Nanobody substitutions against an Oceanicaulis transcriptional regulator

The site on this transcriptional regulator from Oceanicaulis posed a problem of mixed chemistry. Acidic and basic side chains lay among a few aromatic and aliphatic ones, spread over helices, strands and loops, so a binder had to accommodate both signs of charge as well as nonpolar surface. The binder was a nanobody of 119 residues. All structures and binding effects described here came from computation, not from experiment.

Target sequence: MTQPAEAFRHPDRLKLCAFLSPLEEADFQSLKDFVGVSDALMSKHLKALESLGLVKTEKRKHEGRQRTWVSLTREGRAALTDHINHLKSLIDMAGS

Starting nanobody: QVQLQESGGGLVQAGGSLRLSCAASGSVSSIKIVGWYRQAPGKLRELVAAIKRDGTLFYADSVKGRFTISRDNAKNTVYLQMNSLKAEDTAVYYCNAYVVLNRRATTYWGQGTQVTVSS

Here is the predicted structure of the unmutated complex.
């Protein structure tokens, strides 16, 4: 089991990565509202995921406002896909 | 660039009804979800109801069966019909739009409208 796959065992971290999967990026507020946690807890999750190379953050101006943008890295997208495929294989085994 | 304007709040007796409106302008074709949130004093803002572009609906357990979210695409307006109101429904209600444009997710908020339910 790789370190990225262990991150997905945390429900909030899996949820935020799943939110990002169809997107190039999302602002911090969109993620926080989706996951339903405090600023401090969201920042803690993002730091953990960033330290594993699964997400990256960037401060940029958008429509005249400074926003913190979050995206999945290439490694993060691959790790999430691998995690989902692993779950699918377990489901397939249960149905055979 | 989405602007949201809420209306329809006010004072109502317990058991009564109100209909909130959220009129959207700007890049409205990029809105994927419109949600109603509420915030009572000293509490975190909580999702009450939402409607997705594909028509999928979400309701918080505390309002299920009493509140109905709907949309008028011609007016770019989302409604929250609130029936059987209770004192615990007293809060500022905010309209929120989740927008995806060029694969970027951004949220926009209205200014809020006060709902007060008296006994």
């Amino acid at each position: 089991m790789t370190q990225p796959a262990e991150a997905f065992r945390h429900p909030d971290r899996l949820k935020l990565c799943a939110f990002l999967s169809p997107l190039e990026e999302a602002d911090f507020q969109s993620l926080k509202d989706f996951v339903g946690v405090s600023d401090a807890l969201m920042s803690k999750h993002l730091k953990a995921l960033e330290s594993l190379g699964l997400v990256k953050t960037e401060k940029r101006k958008h429509e005249g406002r400074q926003r913190t943008w979050v995206s999945l890295t290439r490694e993060g997208r691959a790790a999430l896909t691998d995690h989902i495929n692993h779950l699918k294989s377990l489901i397939d085994m249960a149905g055979s | 660039q989405v602007q949201l304007q809420e209306s329809g709040g006010g004072l109502v007796q317990a058991g009564g009804s109100l209909r909130l409106s959220c009129a959207a302008s700007g890049s409205v074709s990029s809105i994927k979800i419109v949600g109603w949130y509420r915030q009572a004093p000293g509490k975190l803002r909580e999702l009450v109801a939402a409607i997705k572009r594909d028509g999928t609906l979400f309701y918080a357990d505390s309002v299920k069966g009493r509140f109905t979210i709907s949309r008028d695409n011609a007016k770019n307006t989302v409604y929250l019909q609130m029936n059987s109101l209770k004192a615990e429904d007293t809060a500022v209600y905010y309209c929120n739009a989740y927008v995806v444009l060029n694969r970027r997710a951004t949220t926009y908020w209205g200014q809020g409208t006060q709902v007060t339910v008296s006994s």

Residues are numbered sequentially along each chain, not by an antibody scheme. At the start, the nanobody bound mainly through CDR3, whose backbone paired with the target's backbone at E24, E25 and D27. Each step made a substitution in the baseline, meaning the best design up to that point.

Step 1 was A105Y, in CDR3. The alanine lay against the target's L23 and A26, and its backbone was hydrogen bonded to those of E25 and D27. The modelled interaction got weaker. No reliable pose emerged, so the new contacts were unknown, but a tyrosine ring was probably too large for a position held so close to the target strand.

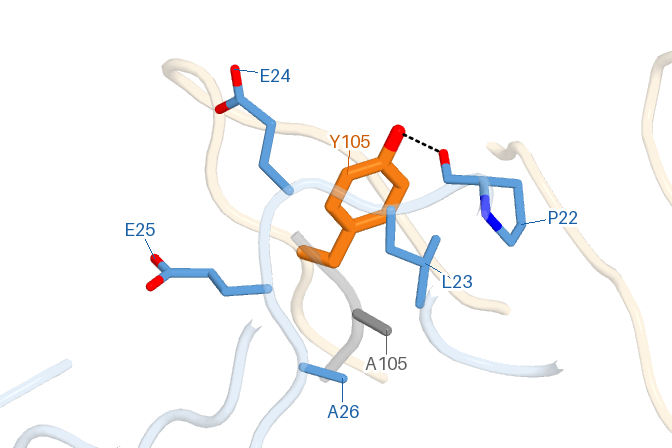
A105Y near target P22, L23, E24, E25 and A26, with the old side chain in gray, the new one in orange and target residues in blue. These views use one predicted model apiece and draw its polar contacts as dashes; only those that persist from model to model count as bonds in the text.

Step 2 made R104Y next door. This arginine formed a salt bridge with the target's E25 and rested against W69, with the like charge of R60 nearby. Tyrosine weakened the modelled interaction and left the binding geometry uncertain. The pairing with E25 may have been worth more than any relief from repulsion by R60.

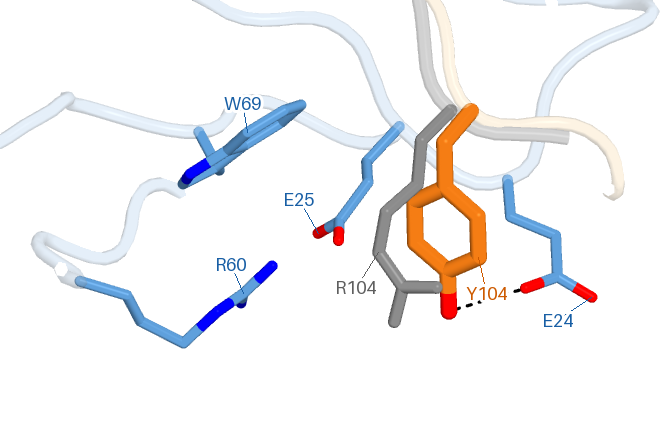
R104Y with target E24, E25, R60 and W69.

In step 3, A105K replaced the alanine that touched the target's L23 and A26. The modelled interaction was weaker, with no dependable placement of the nanobody. Lysine is flexible, but it probably still needed too much room, and it would have brought a charge into nonpolar surroundings.

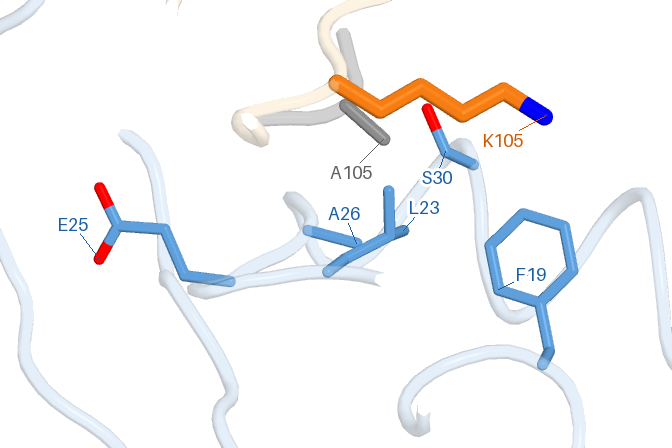
A105K among target F19, L23, E25, A26 and S30.

Step 4, Y108P, changed a CDR3 tyrosine that lay against the target's E63 and hydrogen bonded to it. The result was a weaker modelled interaction and no trustworthy pose. Proline removes the ring and hydroxyl while also constraining the backbone, and either effect could have been responsible.

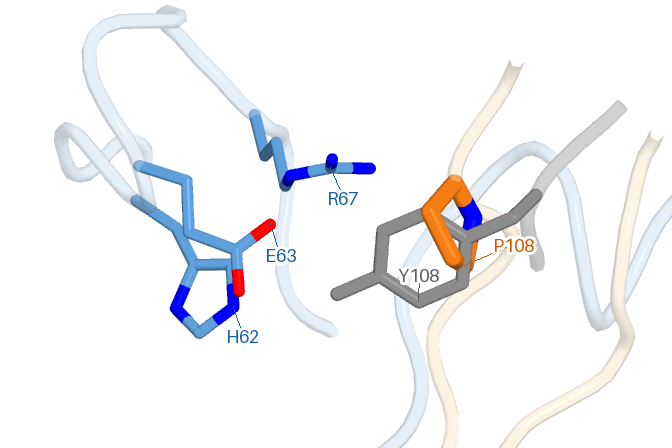
Y108P beside target H62, E63 and R67.

Step 5 tried V34T in CDR1, where the valine had no persistent contact with the target. The modelled interaction was essentially unchanged, and the baseline stayed. Threonine made no lasting contact either, as might be expected for a residue of similar shape away from the interface.

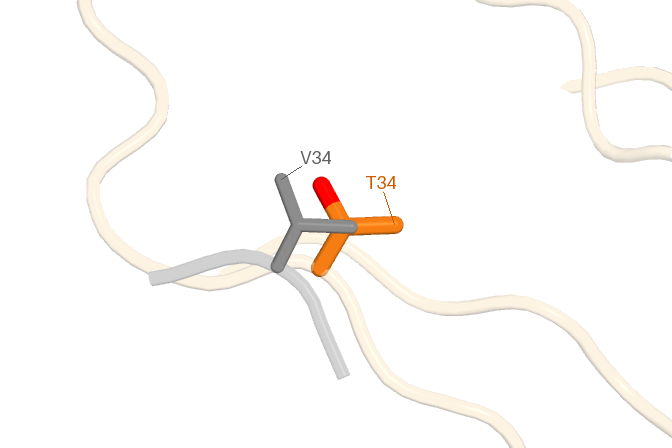
V34T, with no target residue close enough to be drawn.

Step 6 was R103W, in CDR3. The arginine touched the target's L23 and E24, paired through its backbone with E24 and E25, and sat near the positive R77. With tryptophan the modelled interaction got weaker, and the complex could not be placed with confidence. The broad, rigid indole may have fitted poorly against this target loop.

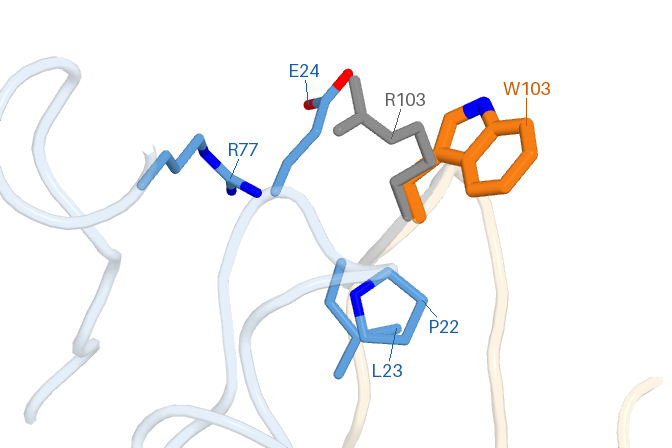
R103W near target P22, L23, E24 and R77.

Step 7, Y98L, altered the CDR3 tyrosine that rested on the target's F19. The modelled interaction became much stronger, and this design became the baseline. Leucine lay against the target's S30, while two framework residues joined the interface: Y37 hydrogen bonded to the target's D33, and W109 met its Q29. The nanobody gave up backbone hydrogen bonds from R103 to E25 and from T107 to S30. The smaller side chain probably let the nanobody settle more closely against the helix carrying Q29, S30 and D33.

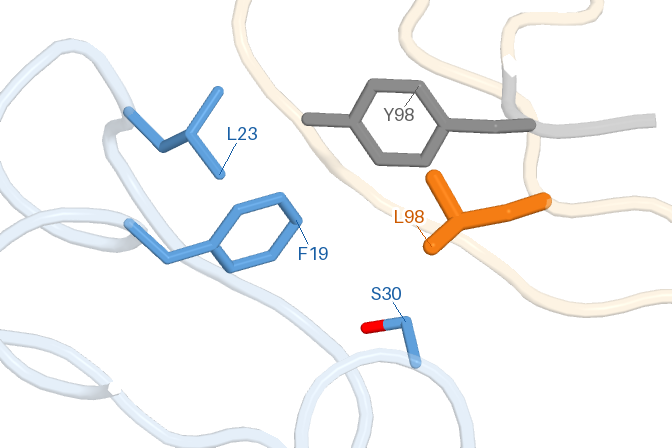
Y98L with target F19, L23 and S30.

Step 8 made R103K. In the new baseline, the arginine formed a salt bridge with the target's E24 and a hydrogen bond to the backbone of P22, while still touching L23 and lying near R77. The modelled interaction held about level, so arginine was retained. Lysine kept the contacts with L23 and E24 and the backbone pairing with E24, but lost the salt bridge and the P22 bond. Those polar links may have been worth little, or their loss may have been offset by less repulsion from R77.

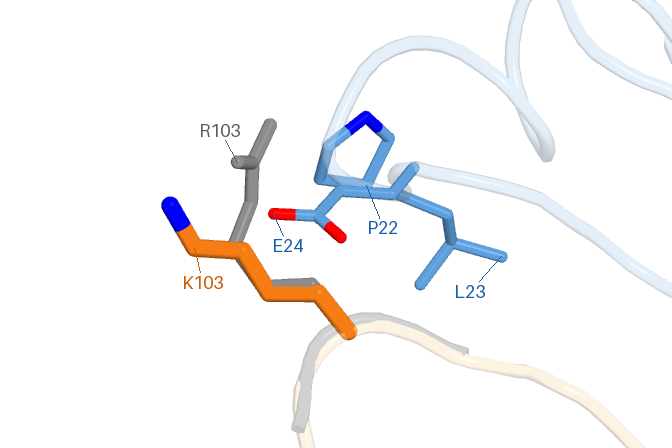
R103K beside target P22, L23 and E24.

In step 9, R103Y replaced the same arginine, with its links to the target's P22, L23 and E24. There was little change in the modelled interaction, and the substitution was not kept. Tyrosine lay against E24 and paired through its backbone with both E24 and E25. Nearby, the nanobody's R104 gained contact with the target's H62, while its T106 lost contact with R67. Positive charge therefore seemed optional at 103, and the earlier tryptophan result did not appear to rule out all aromatic rings.

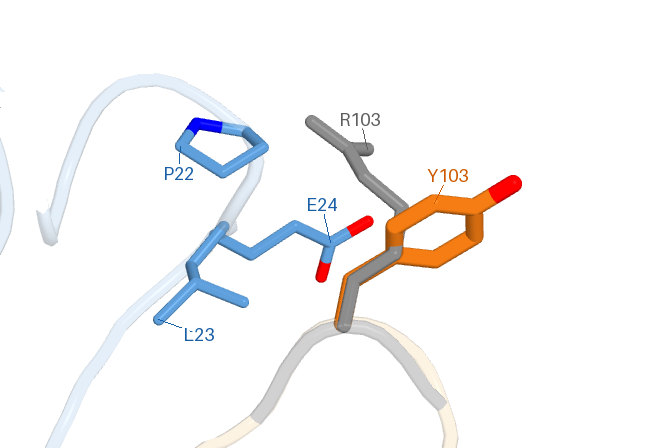
R103Y beside target P22, L23 and E24.

Step 10 was A105I. The alanine now nestled against the target's F19 and A26, its backbone still paired with E25 and D27. The modelled interaction got much weaker, and no credible pose was found. Since aromatic, charged and aliphatic replacements had all been unfavorable, size was the likeliest common cause: anything much larger than a methyl group may have pushed the paired backbones apart.

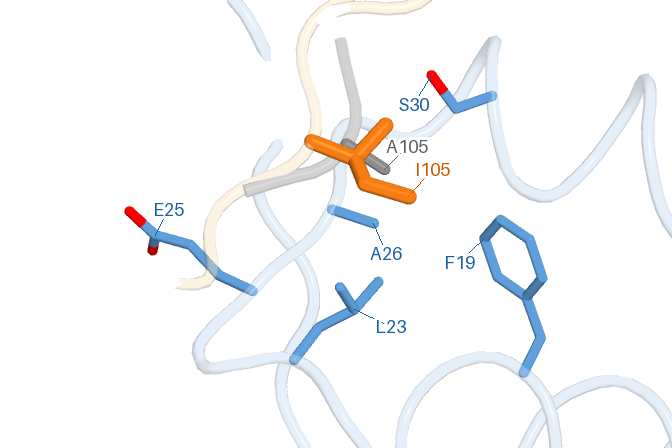
A105I among target F19, L23, E25, A26 and S30.

Step 11 introduced T107R in CDR3. The threonine touched the target's Q29 and hydrogen bonded to the backbone of S30, while its own backbone bonded to D27 and R67. A much weaker modelled interaction followed. Arginine formed a salt bridge with the target's D33, stayed against Q29 and made a backbone bond to S30, and the nanobody's R103 regained its pairing with E25. However, the bonds to D27 and R67 disappeared, as did the contacts of the nanobody's Y37, L98 and W109 with the helix. The long side chain apparently reached D33 at the expense of the surrounding fit.

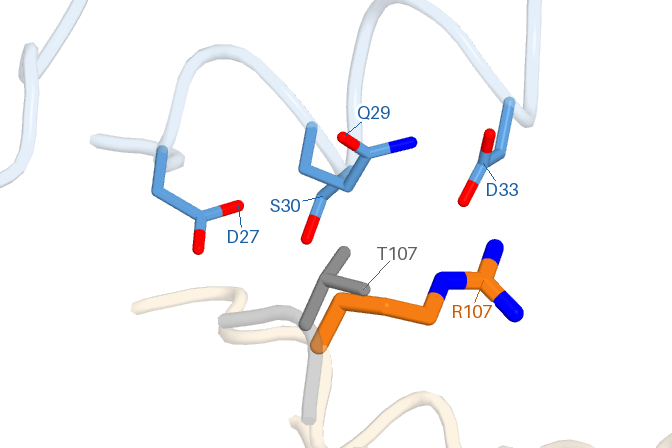
T107R with target D27, Q29, S30 and D33.

Step 12 was F58R, in CDR2, where the phenylalanine had no sustained contact with the target. This made the modelled interaction much stronger, and it was carried forward with Y98L. Arginine reached the target's G36, in the loop just beyond the helix. That contact alone hardly explained so large a gain, although a positive group might have been attracted to the carbonyl oxygens exposed at the end of the helix.

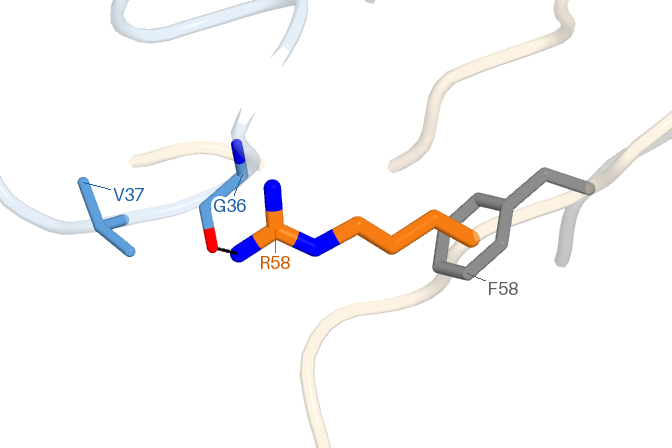
F58R near target G36 and V37.

In step 13, R103M replaced the arginine that bonded to the target's P22 backbone and formed a salt bridge with E24. The modelled interaction weakened. Methionine kept its contact and backbone pairing with E24 but lost both side-chain links, and the nanobody's R58 no longer touched G36. Lysine and tyrosine had shed the same links without penalty on the previous baseline, so that loss was an incomplete explanation. Their polar tips may have suited this position better than methionine's.

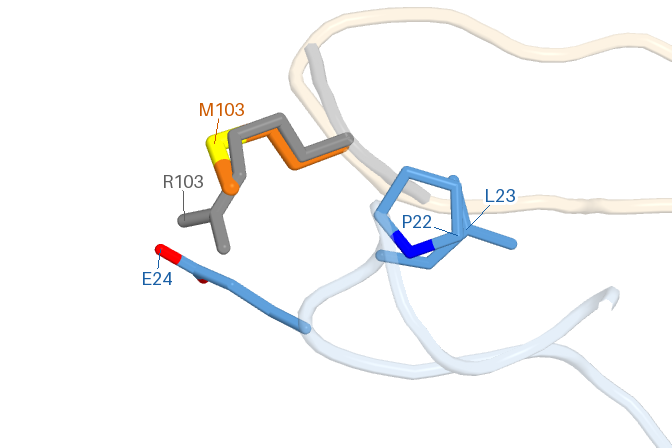
R103M beside target P22, L23 and E24.

Step 14, N96L, changed an asparagine at the base of CDR3 that hydrogen bonded to the target's D33. The modelled interaction stayed much the same, and asparagine remained in the baseline. Leucine touched the target's Q29 instead, while the nanobody's T107 gained contact with D27 and S30 but lost its hydrogen bond to the S30 backbone. The added surface contact seemed roughly to repay the lost hydrogen bonds.

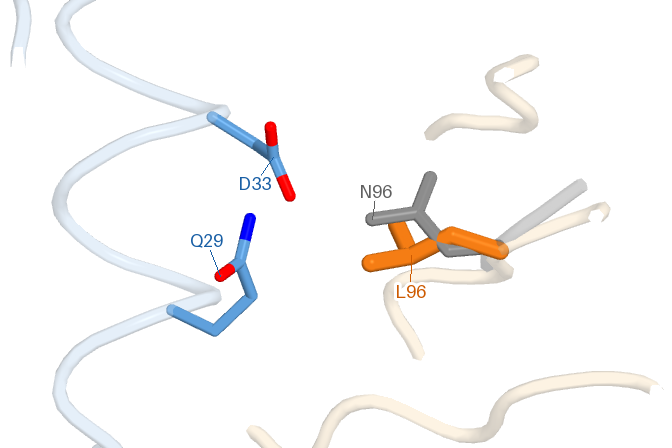
N96L with target Q29 and D33.

Step 15 made T106R, at a CDR3 threonine that lay against the target's R67 and W69. Here the modelled interaction got weaker. Arginine kept contact with W69 and hydrogen bonded to the target's H62, but brought its charge close to R67. The nanobody's R104 gained a salt bridge with E24 but left W69, its T107 traded the S30 backbone bond for simple contact, and its Y108 lost the hydrogen bond to E63. Repulsion and disturbed neighbors probably outweighed the new bonds.

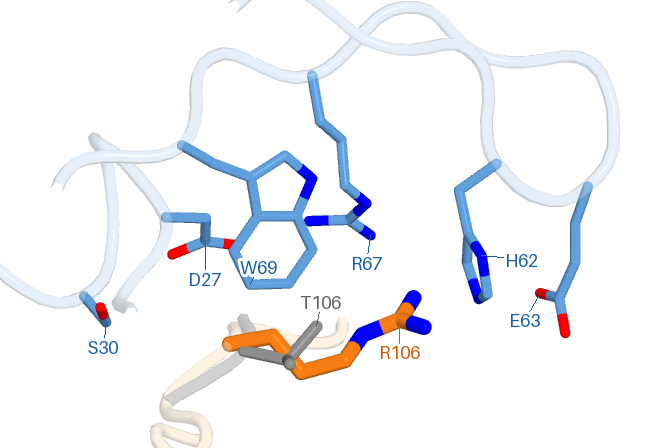
T106R among target D27, S30, H62, E63, R67 and W69.

Step 16 was T107N. In this baseline the threonine hydrogen bonded to the target's D27 and the backbone of S30, touched Q29, and bonded through its own backbone to D27 and R67. The modelled interaction came out much weaker. Asparagine kept the backbone bonds and the Q29 contact, added a backbone bond to S30, and reached the target's D33. Threonine's side-chain bonds were lost, along with the bond from the nanobody's N96 to D33. These exchanges did not fully account for the size of the drop, but together with T107R they suggested that threonine's compact, branched shape and hydroxyl were hard to replace.

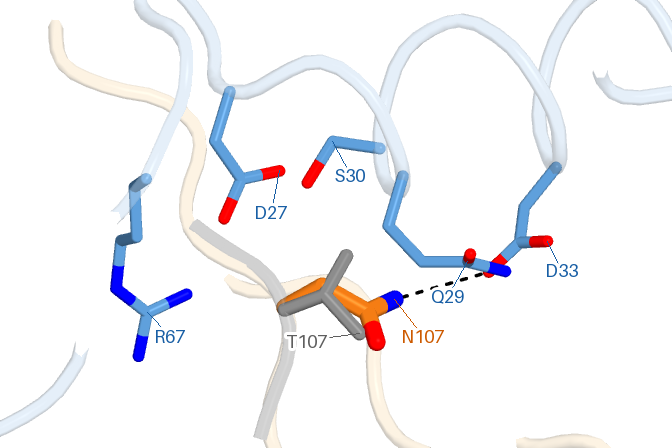
T107N with target D27, Q29, S30, D33 and R67.

Step 17 was K52F, in CDR2, where the lysine sat close to the like charge of the target's K15. The modelled interaction got stronger, and the substitution entered the baseline. Phenylalanine only grazed the target's D33 and F34. The nanobody's R58 shifted from G36 to hydrogen bond with the backbones of D33 and F34, although this brought it near K15. The gain probably owed more to removing the lysine's charge and letting R58 engage the helix end than to the ring's own contacts.

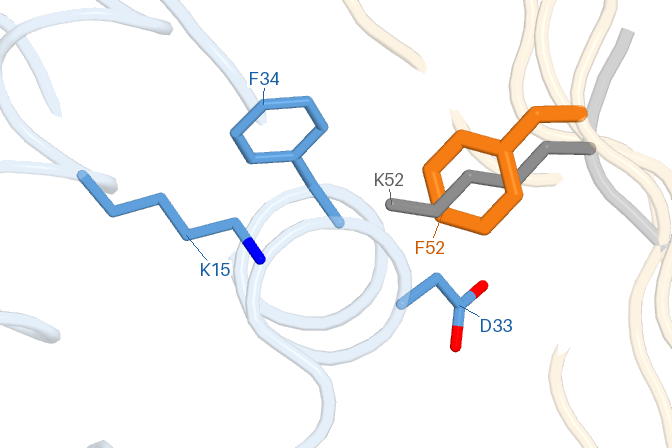
K52F near target K15, D33 and F34.

The best design overall was K52F+F58R+Y98L. Its modelled interaction was much stronger than that of the starting nanobody, and its interface was predicted with confidence.

Final nanobody: QVQLQESGGGLVQAGGSLRLSCAASGSVSSIKIVGWYRQAPGKLRELVAAIFRDGTLRYADSVKGRFTISRDNAKNTVYLQMNSLKAEDTAVYYCNALVVLNRRATTYWGQGTQVTVSS

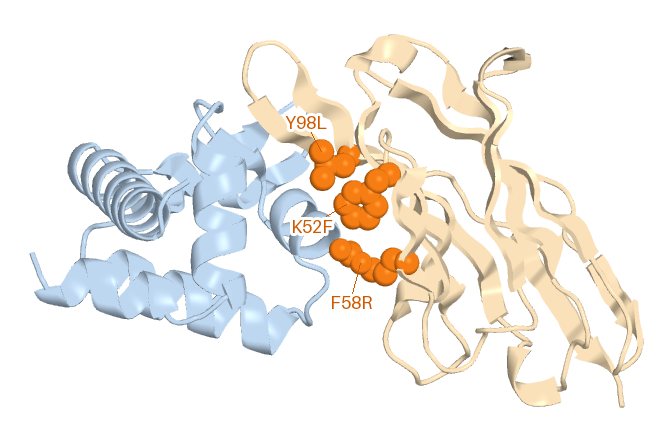
The whole final complex, with the target in pale blue, the nanobody in pale orange and the side chains that differ from the start as orange spheres.

For this target, the predictions favored a CDR3 whose backbone paired with the target's E24, E25 and D27, with its central side chains left intact. They favored alanine at nanobody position 105 against the target's F19 and A26, and threonine at 107 among its D27, Q29 and S30. On either side, they favored keeping R104 for the target's E25 and W69, T106 for its R67 and W69, and Y108 for its E63. Nanobody position 103 tolerated arginine, lysine or tyrosine, and position 96 either asparagine or leucine.

The predicted gains came from around the target helix. They favored a medium-sized aliphatic residue at nanobody position 98 against the target's F19 and S30, arginine at 58 to reach the backbone of its D33 and F34, and an uncharged residue at 52 near its K15, though only phenylalanine was tested there. They argued against bulk at 105, tryptophan or methionine at 103, proline at 108, positive charge at 106, and reaching for the target's D33 from 107, where even a new salt bridge came with a much weaker modelled interaction.